# Side-chain edits in a nanobody against a Marinitoga thioesterase-like protein

The target is a Marinitoga protein containing a fluoroacetyl-CoA-specific thioesterase-like domain. Its site is a patch of strands and adjoining loops, which the binder, a 120-residue nanobody, meets with its three complementarity-determining regions (CDRs). All structures and binding changes described here are computed, and none is measured at the bench.

Target sequence: MMEVSWGKVKELEGKEFNYSFNVNDEGFLWSEKEDYKNFNLLSTTALLEELFRASTELLEPYIPNHVAVVSSARINHIAPTPYGFKVFMKIKVIYVKENKIKFFAEVYDEMEKIAEAEFKKVIVNRIALKRRTNEKSSKII

Starting nanobody: QVQLVESGGGMVQPGGSLRLSCAASGFIIDFSAMSWVRRAPGKGPEWVSTIRAFSAKIDYADSVKGRFTISRDNAKNTLYLQMNSLKPEDTALYYCAKIEGSWDDPYYYWGQGTQVTVSS

Folding the sequences together gives this model.
């Protein structure tokens, strides 16, 4: 059974990584109301999801049998991004403390900086997480 | 702090060439759209060309298409405008510009400009 490479996770501290995605699907669009899709703009929620996905891809090789769950997130969404644009994310690992990791991201589209974000993840065992949720559900009964 | 410094202007005869430079500091030039804008004597600003972040797209004003080429050198953090087949109408103070993000009222950073004069 492969173990978490805690030393390699710690080595990520201070490093910066680049990720990108294309605003090429209606699932990316601002749609808090149906007619908002007519603005053809990247939603804040889709942007956050892509940041979290990128951080998952970064960590996955080092945390077998584990997942990194988001425990907090803060975003300043500064400027609009149209459908059809590419989005570039610069993600820095601010600190690694035990099983907790803090990220800072600067986000750009093809024209300008569009967002800054901070988020934290907690690395937890898959089986323990599943058990926790099952135990919680059964206490109702 | 964002700074843009243009250079490379001068006096040339019609049909000549010049290469303008825009040295950028305070940001990574590849992460921003960069534009050239010119102001001819007695006229308002005229957009010339834009290169998008990560070189995603390049656009030119119709008046300069085929004669001007925008580019950048990311290692030097410098934007260029190669101007060929220059005409007297190209006489202007040339600025490079960078947009600052906003939802509805963007701000632009500008350099001091570099003068291009095309005359016989």

Residues are numbered sequentially along each chain, without an antibody scheme. The target's site includes His77 to Pro80, the strand residues Phe85, Phe88 and Lys90, and Tyr108 to Glu112. Each candidate is made from, and compared with, the parent sequence, meaning the best design so far.

## G101S

Gly101 in CDR3 hydrogen-bonds through its backbone to the target's Glu112, and this edit gives it a small hydroxyl side chain. The G101S variant is predicted to bind better and becomes the parent sequence.

Ser101 hydrogen-bonds to the target's Glu112 and Lys113 backbone, and rests against its Ile78. The hydroxyl probably helps by reaching polar partners that glycine cannot.

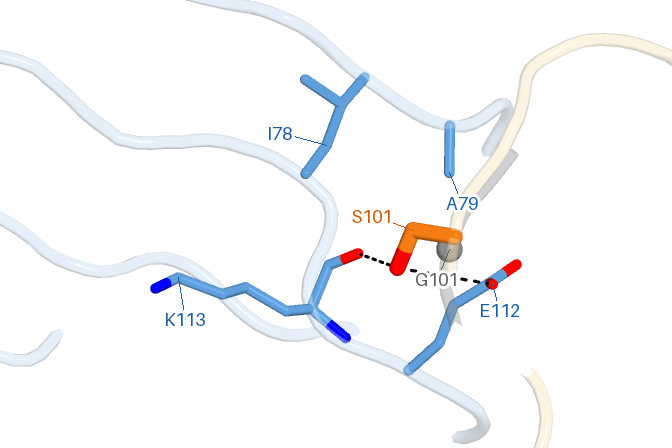
G101S, with the old residue in gray, the new one in orange, and the target's Ile78, Ala79, Glu112 and Lys113 in blue. Here and below, any dashes link polar atoms that lie close in one sampled model; the discussion ignores those that don't recur across predictions.

## A33L

Ala33 in CDR1 lies against the target's Met111, and their backbones share a hydrogen bond. In the A33L variant, modelled recognition of the target is poorer, so alanine stays.

Leucine preserves these interactions, but the binder's Arg52 loses contact with Met111. The larger side chain may crowd its neighbor.

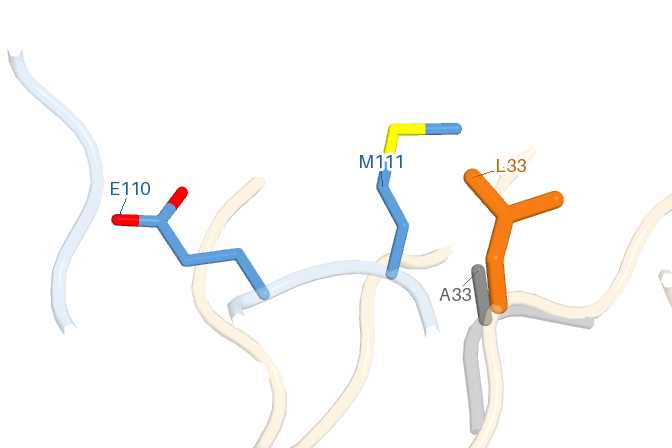
A33L beside the target's Glu110 and Met111.

## W103Y

Trp103 in CDR3 covers the target's His77 to Pro80 and hydrogen-bonds to the His77 backbone. For variant W103Y, predicted affinity is lower than for the parent sequence, and the edit is discarded.

Tyrosine still meets Ile78, Ala79 and Pro80 but no longer engages His77. Its smaller ring and differently placed donor apparently cannot stand in for the indole.

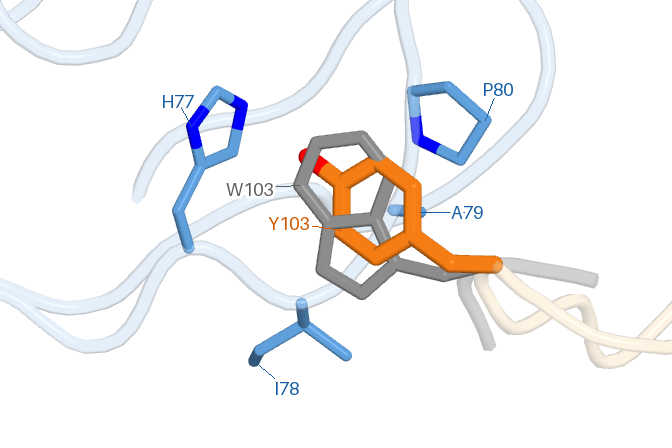
W103Y with the target's His77, Ile78, Ala79 and Pro80.

## F31L and S32D

This candidate changes adjacent CDR1 residues: Phe31, which lies against the target's Lys90 and Tyr108, and Ser32, which only grazes its Met111. The resulting complex is predicted to hold together far less tightly, and neither edit is kept.

Leu31 retains Tyr108 but loses Lys90, while Asp32 brushes the target's Met111, Glu112 and Lys113. The binder's Arg52 and Phe54 also part from the target's Phe85 and Tyr108, respectively. Losing an aromatic face and placing an acid near Glu112 could each hurt, but their effects cannot be separated here.

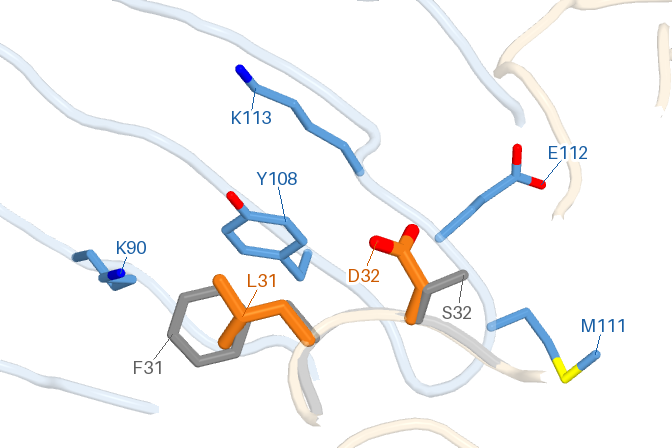
F31L and S32D with the target's Lys90, Tyr108, Met111, Glu112 and Lys113.

## A56V

Ala56 in CDR2 touches the target's Glu110. By prediction, A56V may make the nanobody a stronger binder, and it joins the parent sequence.

Valine touches the same residue, so the contacts alone do not explain the gain. Its branched side chain may simply fill the space better.

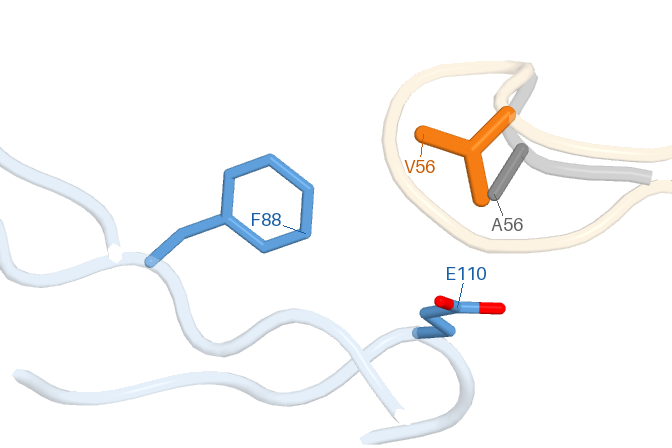
A56V near the target's Phe88 and Glu110.

## V56R

The new Val56, resting on the target's Glu110, now becomes a long, positively charged arginine. The V56R variant is computed to bind far worse and is dropped.

Arg56 forms a salt bridge with Glu110 and contacts the target's Phe88 and Lys86, which brings it close to the lysine's positive charge. Repulsion, bulk or both probably outweigh the salt bridge. An added charge has to suit its whole neighborhood.

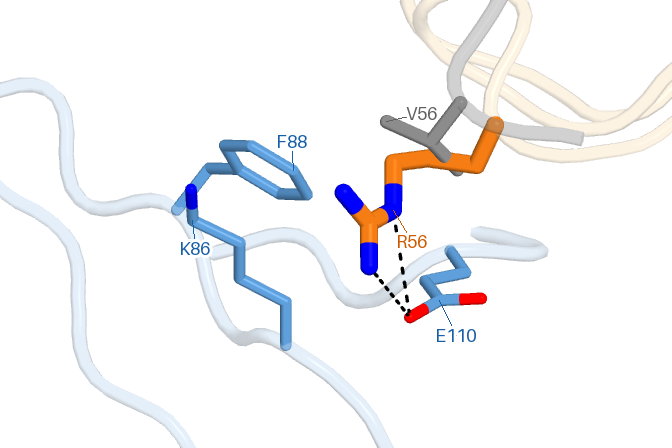
V56R among the target's Lys86, Phe88 and Glu110.

## I99Y and P106A

Both edits fall in CDR3, where Ile99 leans on the target's Glu112 and Pro106 makes no lasting contact with the target. In this variant, predicted recognition is better, and both edits are carried forward.

Tyr99 spans the target's Met111 and Glu112, while Ala106 remains out of contact. The binder's Ser101 gains a backbone hydrogen bond to Glu112 but loses its bond to the target's Lys113, and both it and Trp103 leave the target's Ile78. The broader ring could explain the gain, as could a loop relaxed by removing proline, so neither edit can take sole credit.

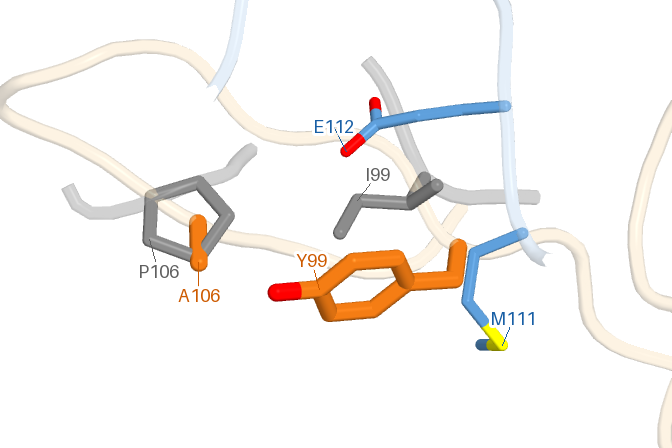
I99Y and P106A with the target's Met111 and Glu112.

## R52N

Arg52 in CDR2 forms a salt bridge with the target's Glu110 and lies along its Phe85 and Met111. Variant R52N has lower computed affinity than the parent sequence, so arginine is retained.

Asn52 touches only Glu110, without a salt bridge. It is probably too short to reach the hydrophobic residues, and it has no charge to pair with the acid.

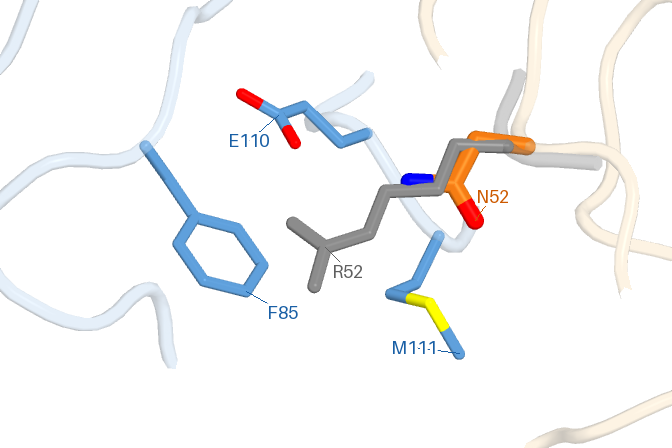
R52N with the target's Phe85, Glu110 and Met111.

## A33V and S101G

The binder's Ala33, paired backbone to backbone with the target's Met111, becomes valine, while Ser101, hydrogen-bonded to the target's Glu112, returns to glycine. The complex is expected to be much weaker than that of the parent sequence, and the candidate is set aside.

The nanobody cannot be placed reliably on the target, so there are no new contacts to interpret. Branching at position 33 might disturb the backbone pairing while glycine gives up a hydroxyl, but this is conjecture.

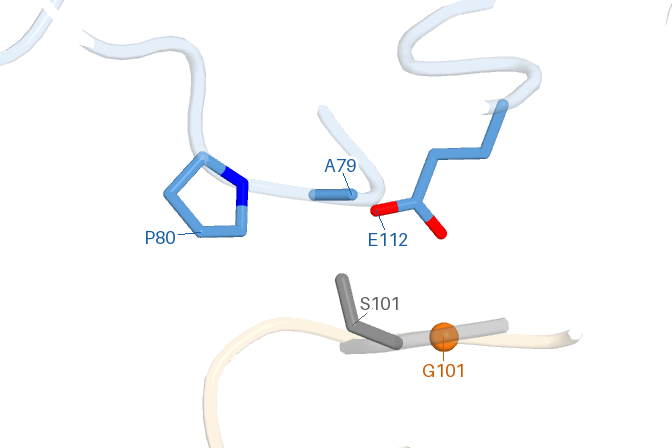
The S101G edit of this pair, with the target's Ala79, Pro80 and Glu112.

## E100Q

Glu100 in CDR3 makes only glancing contact with the target's Glu112, and glutamine removes its charge. In the E100Q variant, modelled recognition is essentially unchanged, and the parent sequence stands.

Gln100 is just as peripheral. Any repulsion between the glutamates seems too weak to matter.

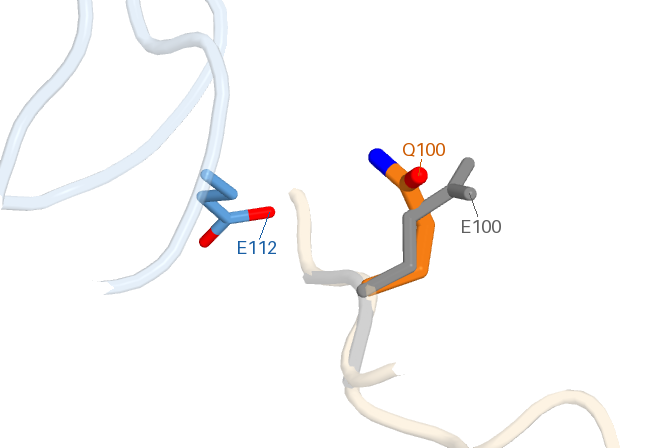
E100Q near the target's Glu112.

## S101G

Here the binder's Ser101, which hydrogen-bonds to the target's Glu112 through both backbone and side chain, is changed on its own. The S101G variant is predicted to bind worse, so serine stays.

Glycine keeps only the backbone bond, and although the binder's Trp103 regains the target's Ile78, that does not compensate. This supports a role for the hydroxyl. The loss is smaller than with A33V included, suggesting that valine at position 33 carries its own cost.

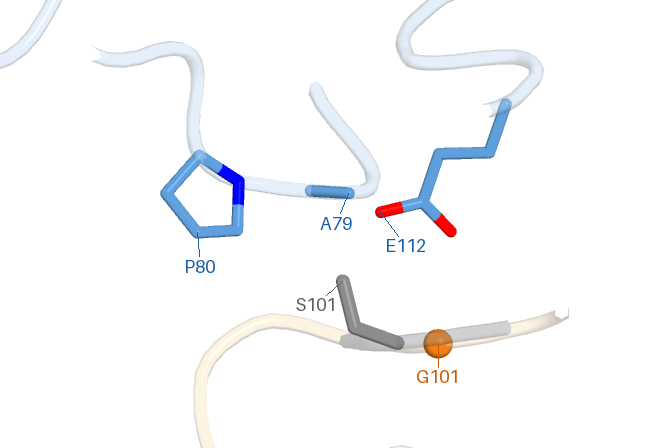
S101G with the target's Ala79, Pro80 and Glu112.

## Y99W

The binder's Tyr99 lies across the target's Met111 and Glu112, and tryptophan enlarges its ring system. In the Y99W variant, predicted recognition is intact but no better, and tyrosine remains.

Trp99 rests on Met111 and hydrogen-bonds to Glu112. The position appears to accept either large aromatic residue.

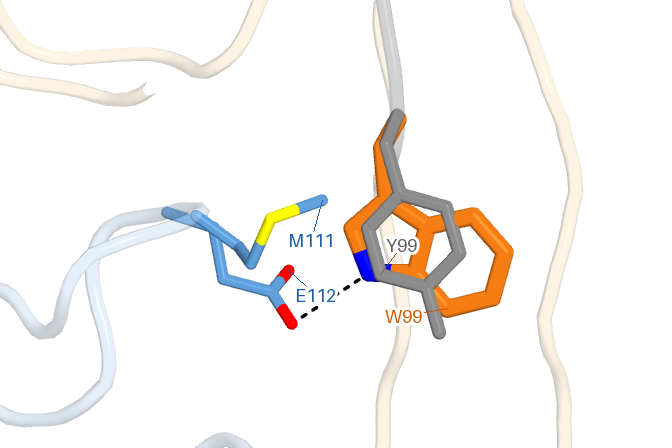
Y99W beside the target's Met111 and Glu112.

## F31H and W103L

This candidate alters Phe31, which meets the target's Lys90 and Tyr108, and Trp103, which engages its His77, Ala79 and Pro80. The modelled complex is less tight than that of the parent sequence, and both edits are left behind.

His31 keeps its partners and adds a hydrogen bond to Tyr108, whereas Leu103 keeps Ala79 and Pro80 but loses His77. The resemblance to W103Y points toward position 103, although the pair does not isolate it.

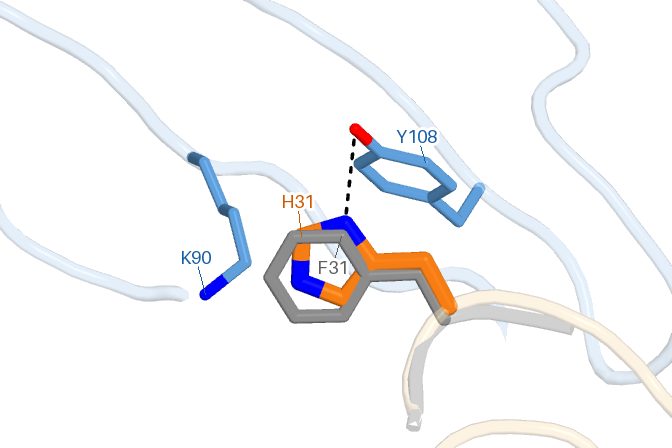
The F31H edit of this pair, with the target's Lys90 and Tyr108.

## R52K

The binder's Arg52, which contacts the target's Phe85, Glu110 and Met111, is exchanged for another long, basic residue. R52K is predicted to leave the nanobody about equally able to bind, and the parent sequence keeps arginine.

Lys52 loses Phe85 but preserves the Glu110 salt bridge and the Met111 contact. Read alongside R52N, this suggests that charge and reach matter more than touching Phe85.

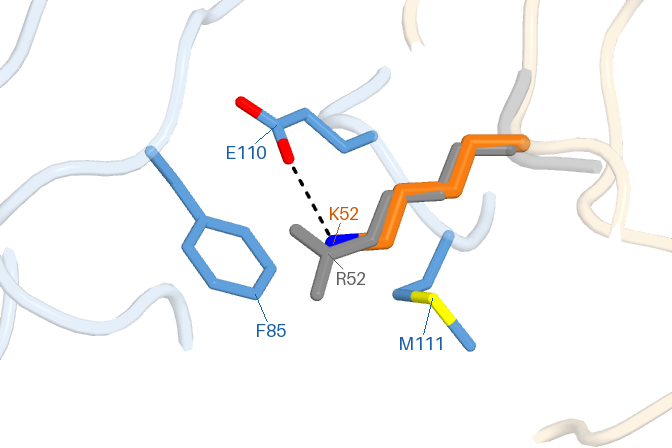
R52K with the target's Phe85, Glu110 and Met111.

## W103T

The binder's Trp103, bonded to the target's His77 backbone and lying over its Ala79 and Pro80, becomes a small, polar threonine. W103T is expected to make the nanobody a far weaker binder and is not adopted.

Thr103 makes no persistent contact with the target. Tyrosine and leucine each retain part of this patch, while threonine is probably too short to reach it.

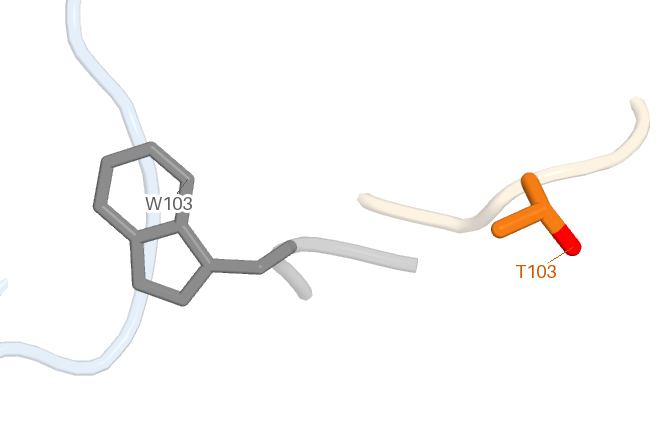
W103T, with the old binder laid onto the new pose and no target residue close enough to draw.

## The design with A56V, I99Y, G101S and P106A

The best design overall carries these four edits. Its predicted binding is far better than that of the starting nanobody, with moderate confidence in the modelled interface.

Final sequence: QVQLVESGGGMVQPGGSLRLSCAASGFIIDFSAMSWVRRAPGKGPEWVSTIRAFSVKIDYADSVKGRFTISRDNAKNTLYLQMNSLKPEDTALYYCAKYESSWDDAYYYWGQGTQVTVSS

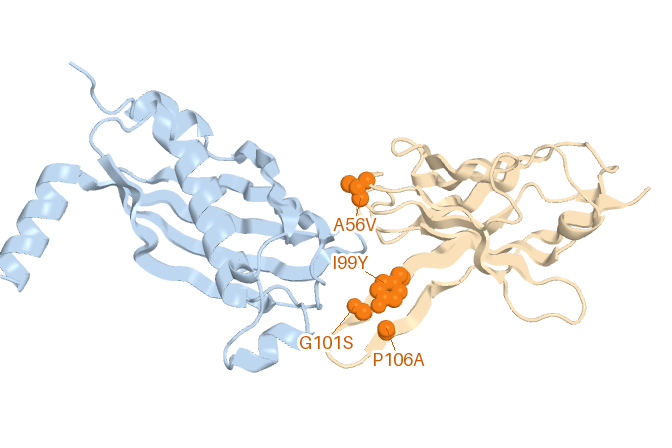
The whole final complex, with the target in pale blue, the binder in pale orange and side chains that differ from the start as orange spheres.

## What this target wants from a binder

The predictions favor a binder organized around the target's Glu110, Met111 and Glu112. The binder's Ala53 and Ala33 pair with the backbone there, a long cation at position 52 bridges to Glu110, and serine at 101 offers Glu112 a hydroxyl. Tyrosine and tryptophan serve similarly at 99, both assessed with alanine at 106.

Around this center, the predictions favor aromatic and hydrophobic side chains. Tryptophan at 103 covers the target's His77, Ala79 and Pro80, the binder's Phe31 and Phe54 meet the target's Lys90 and Tyr108, and valine at 56 sits against its Phe88 and Glu110.

They disfavor leucine and probably valine at 33, a short neutral residue at 52, arginine at 56 beside the target's Lys86, smaller replacements for Trp103, and the combination of F31L with S32D.